Designing a nanobody against a bacterial ferredoxin subunit

The target is the ferredoxin subunit of a bacterial non-heme iron oxygenase.

Target sequence: MARFVKVADVGEVPPGTVKLVFVEGFPVALYNVEGQVYATDDTCTHDEASMSEGKLTGPVIKCYLHGAEYDVRTGKVLRMPAVAPLNTHAVKVEGKEIWVSLDGQGQGGGSL

Starting nanobody, numbered sequentially along the chain: QVQLVESGGSLVQPGGSLRLSCAASGRLSRFKTVGWFRQAPGKEREFVAAIYRRDGITNYADSAKGRFTLSRDNTKNTVYLQMNSLKPDDTAVYYCAALDLGRGMTAATAEWYWGQGTQVTVSS

The two are predicted to dock like this:
Amino acid sequence: MARFVKVADVGEVPPGTVKLVFVEGFPVALYNVEGQVYATDDTCTHDEASMSEGKLTGPVIKCYLHGAEYDVRTGKVLRMPAVAPLNTHAVKVEGKEIWVSLDGQGQGGGSL
Amino acid sequence: QVQLVESGGSLVQPGGSLRLSCAASGRLSRFKTVGWFRQAPGKEREFVAAIYRRDGITNYADSAKGRFTLSRDNTKNTVYLQMNSLKPDDTAVYYCAALDLGRGMTAATAEWYWGQGTQVTVSS
Repeated sequence: MARFVKVADVGEVPPGTVKLVFVEGFPVALYNVEGQVYATDDTCTHDEASMSEGKLTGPVIKCYLHGAEYDVRTGKVLRMPAVAPLNTHAVKVEGKEIWVSLDGQGQGGGSL
Repeated sequence: QVQLVESGGSLVQPGGSLRLSCAASGRLSRFKTVGWFRQAPGKEREFVAAIYRRDGITNYADSAKGRFTLSRDNTKNTVYLQMNSLKPDDTAVYYCAALDLGRGMTAATAEWYWGQGTQVTVSS
């Protein structure tokens, strides 16, 4: 059974924003894409940049250091220089709370 | 090679305080996260607190909030856990753990480096 950890309240992640959170010390980036919250590792796969400091446009997160782009819903690379995808994490929204599980990959986002 | 050496574990009375130290063999800046986990007898290891590389952002387990404070000294490559208002339930071996910058591709695997632990006992 997947184990979820509360990482934020829904009001902390307004639409169109990205927020750094932690799942028991492990850094995760949360993205609000039109009311759907997605989660990926916070570390860019091309370099060591924090994804939460990047620019979110729709479902696309752009790494600030070398401009790599990823689809936050799938982790798929959309623009070089990145080659490896971002790991995605399961998101669950219960009431006003956002919960994340590191136990599964590619499980998609949670509806706000 | 990464080595993490914990110190400061002791026997204390309920309500007492302790300060744990974790000295790293290299620069703390190589780690995205450094923190503490603990394991009581017969229980699984549990997260206590961590400090993130960027701007010293901290993350605490609910059991630690308000009582424990994590801090970092980059000049000594050391992370500290100040534990106040200690309770018998805080009795455990406390492990320093560090997550390398290059790790985090698979959160499901144990990507942490671990120290050998320091014993904290809270008892009358």

Binding was never measured; all structures and outcomes here come from computational prediction.

The first mutant changes the binder's Ile57 to Thr, in CDR2, where Ile rests against target Phe22. How does it compare with the reference, the best design so far and for now the starting nanobody?

Result: Predicted affinity is about the same, and the reference stays. Thr still meets Phe22, so a smaller branched side chain seems sufficient.

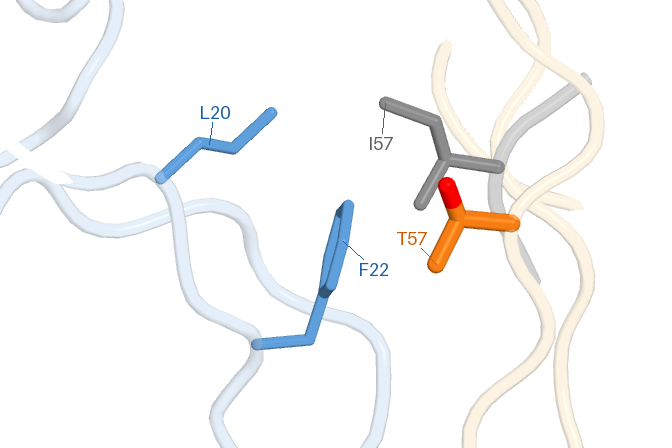
Ile57 to Thr near target Leu20 and Phe22, with the old side chain gray, the new one orange and target residues blue. In every panel, a dashed line is a polar contact in that particular model; the description keeps to bonds found in a majority of the models.

What if the binder's Ile57, beside target Phe22, becomes Tyr, while Met105 in CDR3, which has no stable target contact, becomes Ile?

Result: The pair is predicted to impair binding and is dropped. Tyr57 reaches target Leu20 as well as Phe22, and Ile105 finds no lasting partner. The contacts do not explain the loss, and neither edit can be blamed alone.

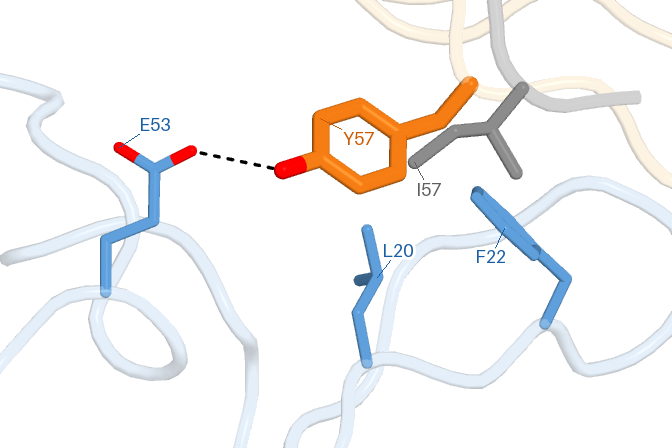
Ile57 to Tyr, with target Leu20, Phe22 and Glu53.

The binder's Ala107, in CDR3, lies against target Phe26 and Leu102. What does Ala107 to Pro do?

Result: The prediction is essentially unchanged, so Ala stays. Pro gives up those contacts and only grazes target Ala84, suggesting they contribute little.

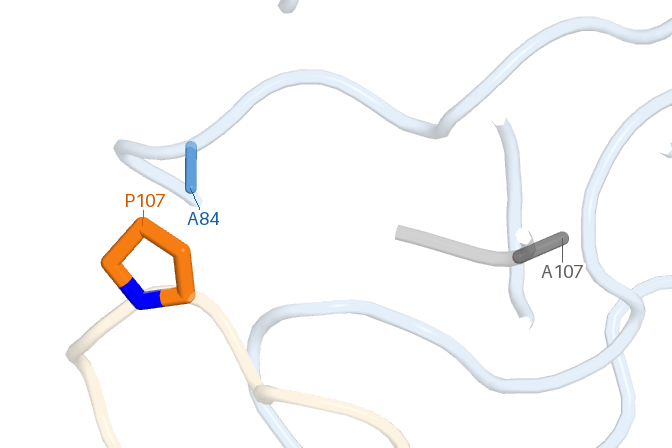
Ala107 to Pro near target Ala84, with the old binder overlaid on the new pose.

In CDR1, the binder's Thr33 sits against target Gly25 and hydrogen bonds to its backbone. How does Thr33 to Ser fare?

Result: It comes out level in the prediction and is not adopted. Ser keeps the hydrogen bond but loses the packing, so Thr's methyl group appears dispensable in this design.

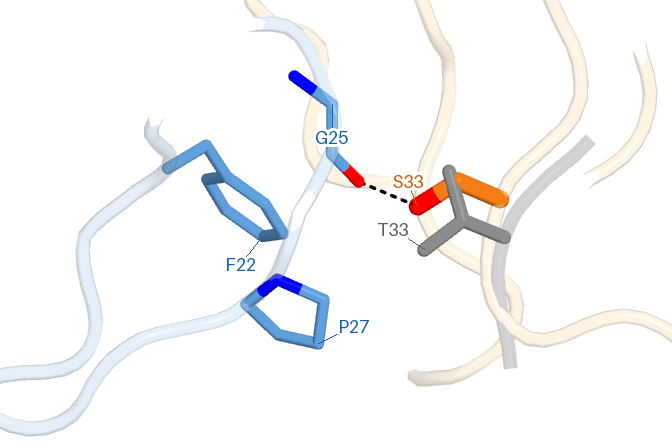
Thr33 to Ser, with target Phe22, Gly25 and Pro27.

What happens with the binder's Ile57 to Val, again at the contact with target Phe22?

Result: Predicted binding holds steady, and Ile remains. Like Thr, Val preserves the contact, which suggests that modest branched side chains are interchangeable here.

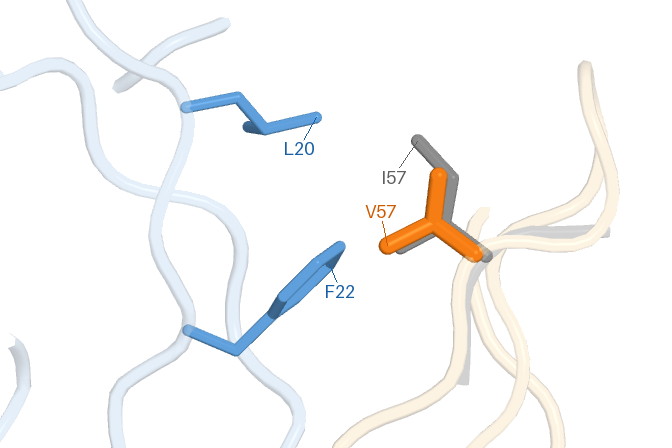
Ile57 to Val, with target Leu20 and Phe22.

The binder's Glu111, in CDR3, makes no persistent contact with the target. What follows from Glu111 to Tyr?

Result: Predicted affinity rises, and this mutant becomes the reference. Tyr has no persistent contact either, so the cause is unclear. Removing a negative charge might help against a target with several acidic residues at the site.

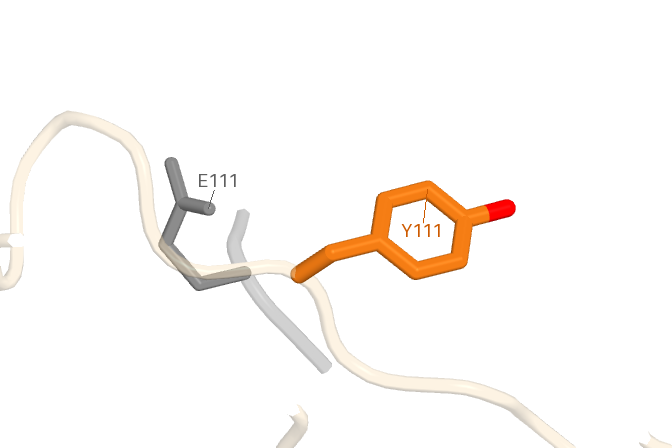
Glu111 to Tyr, with no target residue near enough to show.

The binder's Asp55, in CDR2, sits near the like charge of target Glu53, and its Ala110, in CDR3, touches target Phe26. What is the effect of Asp55 to Arg with Ala110 to Gly?

Result: This is a predicted loss, and neither edit is kept. Arg55 only brushes Glu53, Gly110 loses Phe26, and the binder's Arg54 loses its hydrogen bond to target Ser50. These losses may outweigh any relief of repulsion, though the edits cannot be separated.

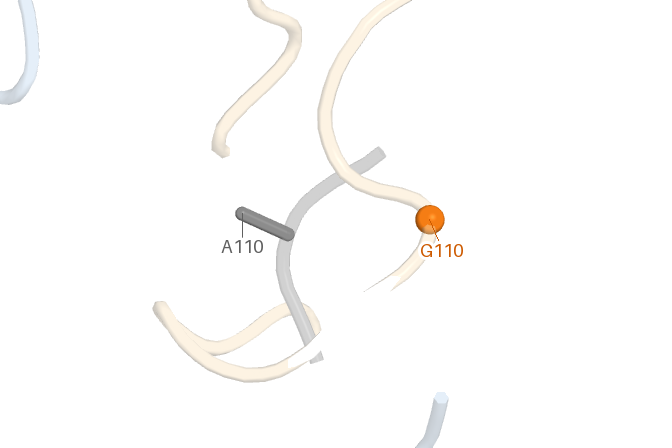
Ala110 to Gly, with the old binder overlaid on the new pose and no target residue near enough to show.

In CDR3, the binder's Thr106 lightly touches target Asn87. What does Thr106 to Tyr do?

Result: Predicted affinity falls sharply, and the edit is discarded. The mutant has no reliable placement on the target, so its contacts cannot be read. The large ring may disturb the loop's shape.

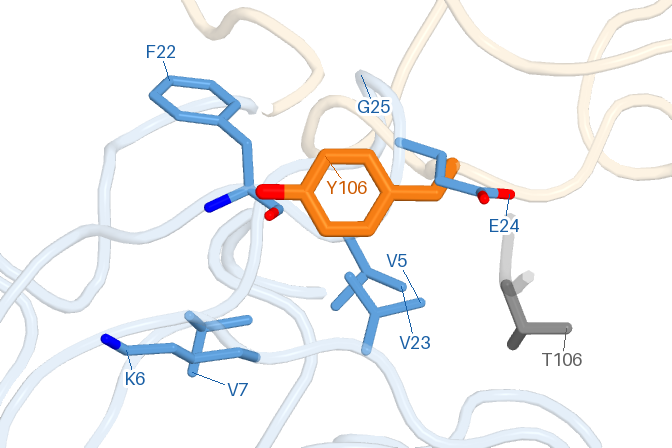
Thr106 to Tyr overlaid on the reference pose, with target residues including Val5, Phe22 and Glu24.

The binder's Lys32, in CDR1, leans on target Thr43 and hydrogen bonds to the backbone of target Glu48. How does Lys32 to Asn compare?

Result: It comes out behind in the prediction, so Lys stays. The shorter Asn scarcely reaches Thr43, and the binder shifts. Its Arg54 gains a bond to the Glu48 backbone but loses its bond to target Ser50 and its salt bridge with Glu53, probably a poor exchange.

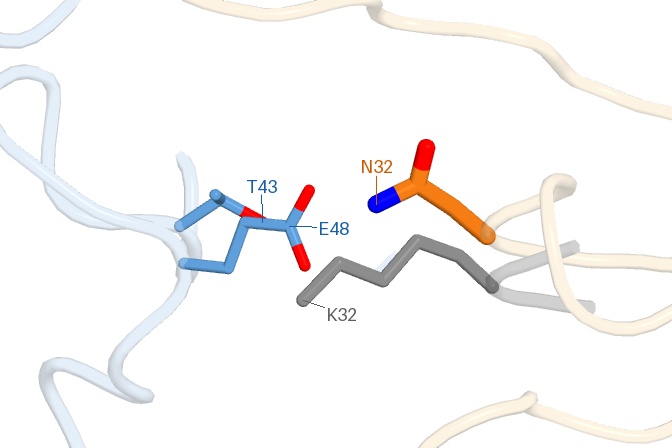
Lys32 to Asn, with target Thr43 and Glu48.

Now take Lys32 to Asn together with Asp55 to Arg. In the reference, the binder's Lys32 contacts target Thr43 and Glu48, and its Asp55 lies near target Glu53. What happens?

Result: The pair is predicted to boost binding and becomes the reference. Asn32 hydrogen bonds to Thr43. Arg55 forms a salt bridge with Glu53, hydrogen bonds to target Ser50 and Ser52, and lies against Leu20. The binder's Tyr52 gains packing with target Asp42, while its Thr33 loses its hold on Gly25 and its Arg54 the bond to Ser50. Alongside Asn32, Arg55 apparently turns repulsion into attraction and serves the patch that Arg54 left in the previous mutant. Each edit was earlier part of a predicted loss, so context matters.

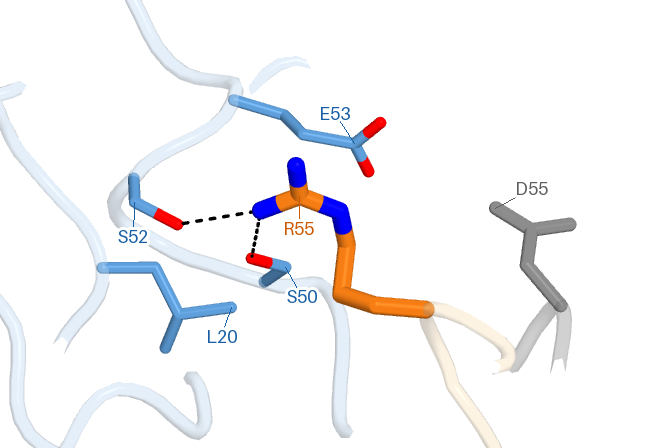
Asp55 to Arg with target Leu20, Ser50, Ser52 and Glu53, the old binder overlaid on the new pose.

The binder's Tyr52, in CDR2, nestles among target Leu20, Phe22, Pro27 and Asp42, and hydrogen bonds to Asp42. What does Tyr52 to Lys bring?

Result: A large predicted loss follows, and Tyr is retained. Lys forms a salt bridge with Asp42 and still touches Leu20, but loses Phe22 and Pro27. The binder moves, breaking the bonds from its Asn32 to target Thr43 and its Arg55 to Ser50. A charge pair seems unable to replace a ring on this hydrophobic patch.

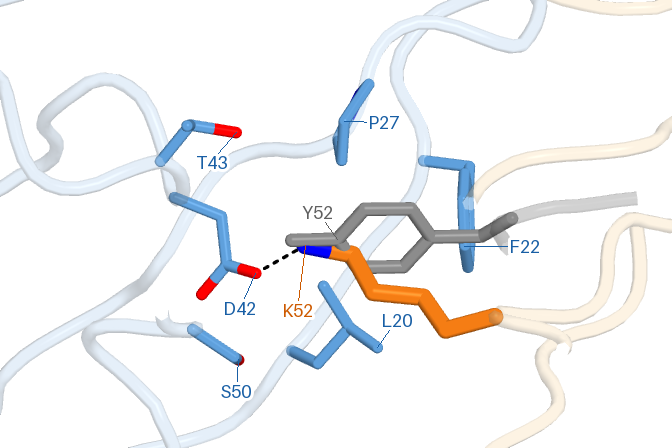
Tyr52 to Lys, with target Leu20, Phe22, Pro27, Asp42, Thr43 and Ser50.

In CDR3, the binder's Gly104 makes a backbone-to-backbone hydrogen bond with target Thr45. How does Gly104 to Pro fare?

Result: It is predicted to diminish binding greatly and is dropped. No dependable complex emerges. Pro lacks a backbone NH and restricts the chain's bending, either of which could disrupt this contact.

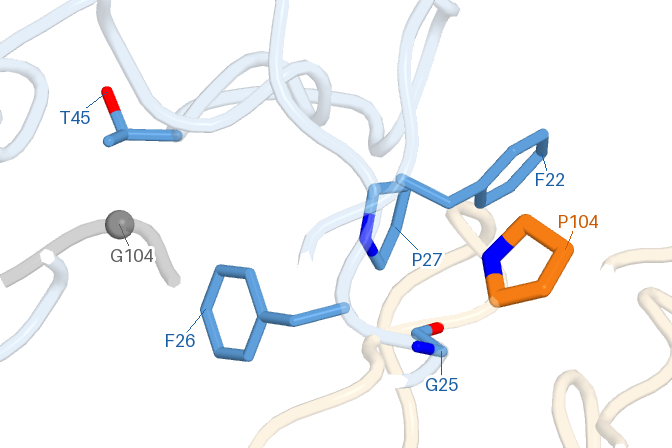
Gly104 to Pro overlaid on the reference pose, with target residues including Phe26, Pro27 and Thr45.

The binder's Thr109, also in CDR3, just skims target Asn87. What about Thr109 to Ser?

Result: The mutant comes out far behind in the prediction, with no trustworthy docked position, so Thr stays. Such a faint contact does not explain this; the methyl group may support the loop itself.

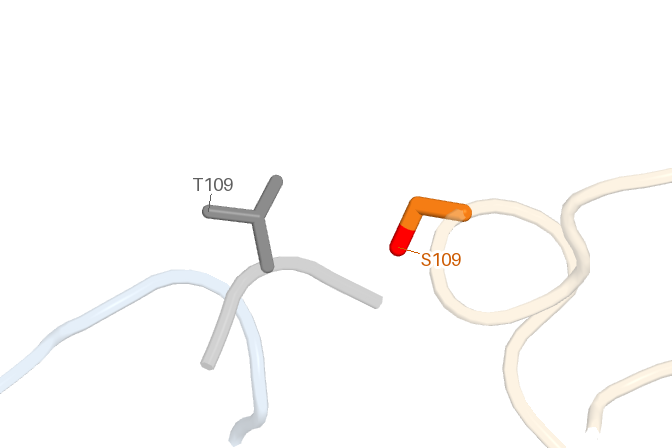
Thr109 to Ser overlaid on the reference pose, with no target residue near enough to show.

The binder's Thr33 now only grazes target Gly25 and Pro27. What does Thr33 to Ser do in this setting?

Result: Predicted affinity drops steeply, and the edit is rejected. Ser bonds to the Gly25 backbone, but the binder shifts, and its Asn32, Tyr52 and Arg55 lose contacts with target Thr43, Asp42 and Leu20, respectively. A bond that fit the starting arrangement seems to compete with the newer one.

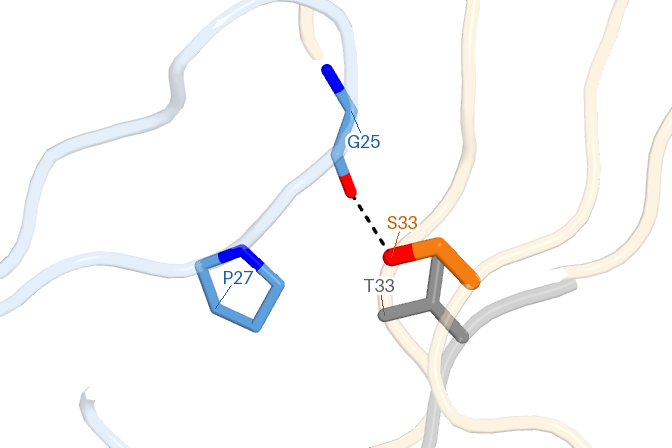
Thr33 to Ser, with target Gly25 and Pro27.

And the binder's Thr33 to Ile, from the same light contact with target Gly25 and Pro27?

Result: This is predicted to impair binding, so Thr remains. Ile presses against target Phe26 and Pro27, and the binder's Phe31 gains Thr43 and Glu48. However, its Asn32 and Leu101 lose Thr43, and its Tyr52 loses packing with Asp42. The added bulk probably unsettles these neighbors.

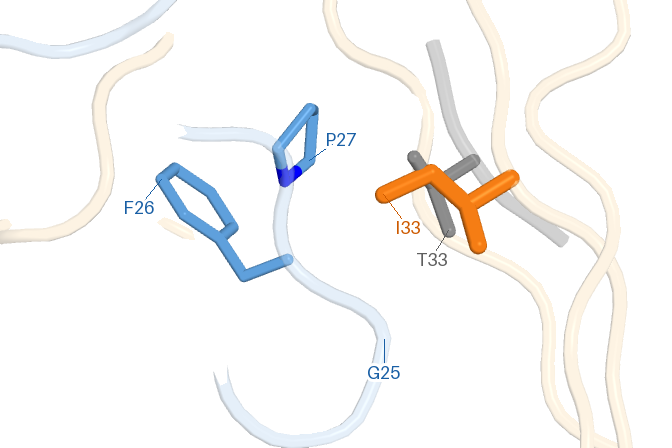
Thr33 to Ile, with target Gly25, Phe26 and Pro27.

The binder's Met105, in CDR3, now brushes target Val83 and Ala84. What is the effect of Met105 to Ser?

Result: A predicted gain makes this mutant the reference. Ser has no lasting target contact, but the binder's Tyr52 adds a hydrogen bond to target Thr43 and its Arg54 settles against Ala49. The benefit looks indirect, perhaps from shedding a bulky, largely unused side chain.

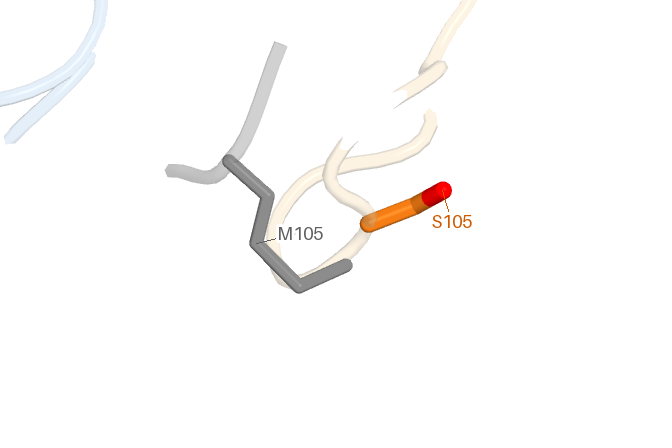
Met105 to Ser, with the old binder overlaid on the new pose and no target residue near enough to show.

With Ser105 in place, the binder's Thr33 still skims target Gly25 and Pro27. How does Thr33 to Ile compare now?

Result: It is predicted to impair binding severely and is discarded. Ile again meets target Phe26 and Pro27, but the binder shifts. Its Asn32 and Tyr52 lose their bonds to target Thr43, and its Arg53 loses a salt bridge with Glu48. The new packing apparently cannot repay these polar contacts.

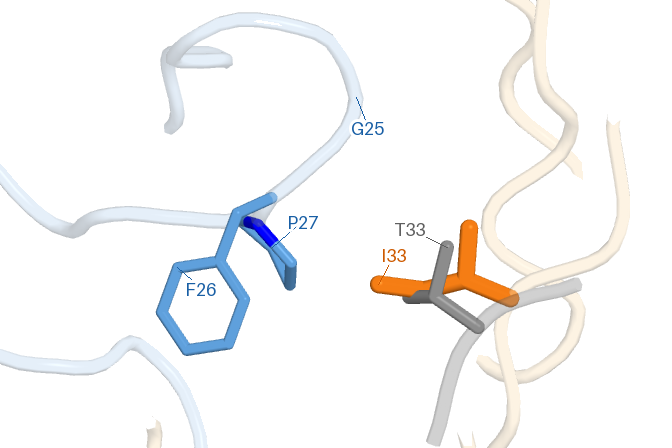
Thr33 to Ile in the Ser105 design, with target Gly25, Phe26 and Pro27.

What about Thr33 to Ser in this same binder, where Thr lightly touches target Gly25 and Pro27?

Result: Predicted affinity falls a long way, and Thr stays. Ser again bonds to the Gly25 backbone as the binder moves, its Arg54 losing target Ala49 and its Arg55 the bond to Ser50. Thr may suit this arrangement because it leaves the CDR2 contacts undisturbed.

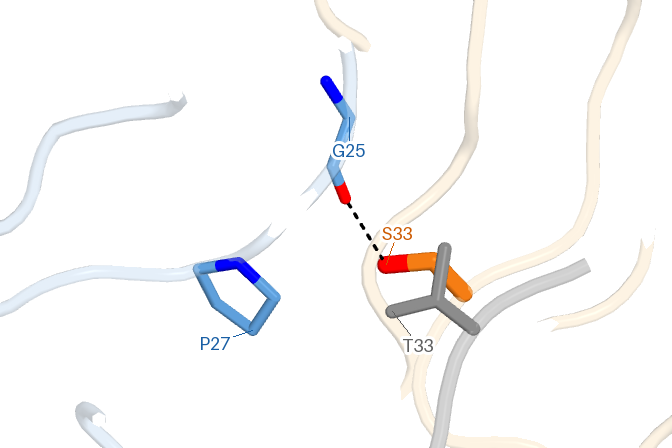
Thr33 to Ser in the Ser105 design, with target Gly25 and Pro27.

The binder's Ala107, in CDR3, no longer has a consistent target contact. What does Ala107 to Lys do?

Result: The predicted loss is large, with no credible binding position, and Ala is kept. The contacts offer no explanation. Since Pro was tolerated in the starting design, Lys's length or charge may be the problem.

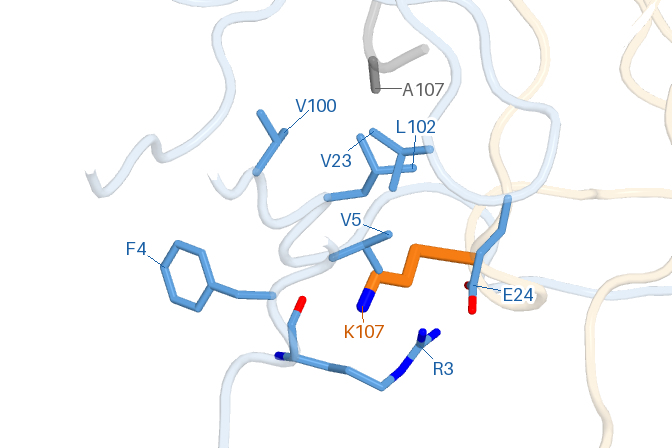
Ala107 to Lys overlaid on the reference pose, with target residues including Arg3, Glu24 and Leu102.

The best design carries Lys32 to Asn, Asp55 to Arg, Met105 to Ser and Glu111 to Tyr. It has a confidently modelled interface and is predicted to bind far better than the starting nanobody.

Final sequence: QVQLVESGGSLVQPGGSLRLSCAASGRLSRFNTVGWFRQAPGKEREFVAAIYRRRGITNYADSAKGRFTLSRDNTKNTVYLQMNSLKPDDTAVYYCAALDLGRGSTAATAYWYWGQGTQVTVSS

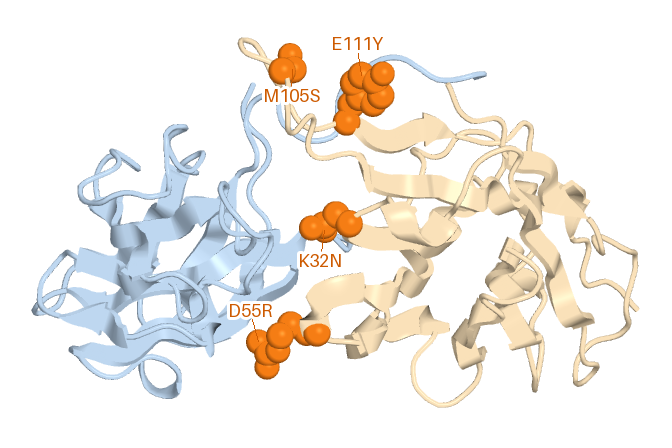
The final complex, with the target pale blue, the binder pale orange and side chains that differ from the start as orange spheres.

The predictions favor a binder that covers the target's hydrophobic patch and complements the acidic residues beside it. Binder Tyr52 is central, laying its ring on target Leu20, Phe22 and Pro27 while bonding to Asp42 and Thr43. A modest branched side chain at binder position 57 suffices for Phe22, and binder Leu99, Leu101 and Ala110 cover Phe26. Binder Arg53 and Arg54 pair with target Glu48, while Arg55, favored together with Asn32 at target Thr43, engages Ser50, Ser52 and Glu53.

In CDR3, the predictions prefer Ser to Met at 105 and Tyr to Glu at 111, which in the final model touches target Gly108. They argue against Lys at binder positions 52 and 107, Pro at 104, Tyr at 106 and Ser at 109. Once Asn32 and Arg55 are in place, they also favor keeping Thr33, since Ser and Ile each gain a local contact at the expense of others across the interface.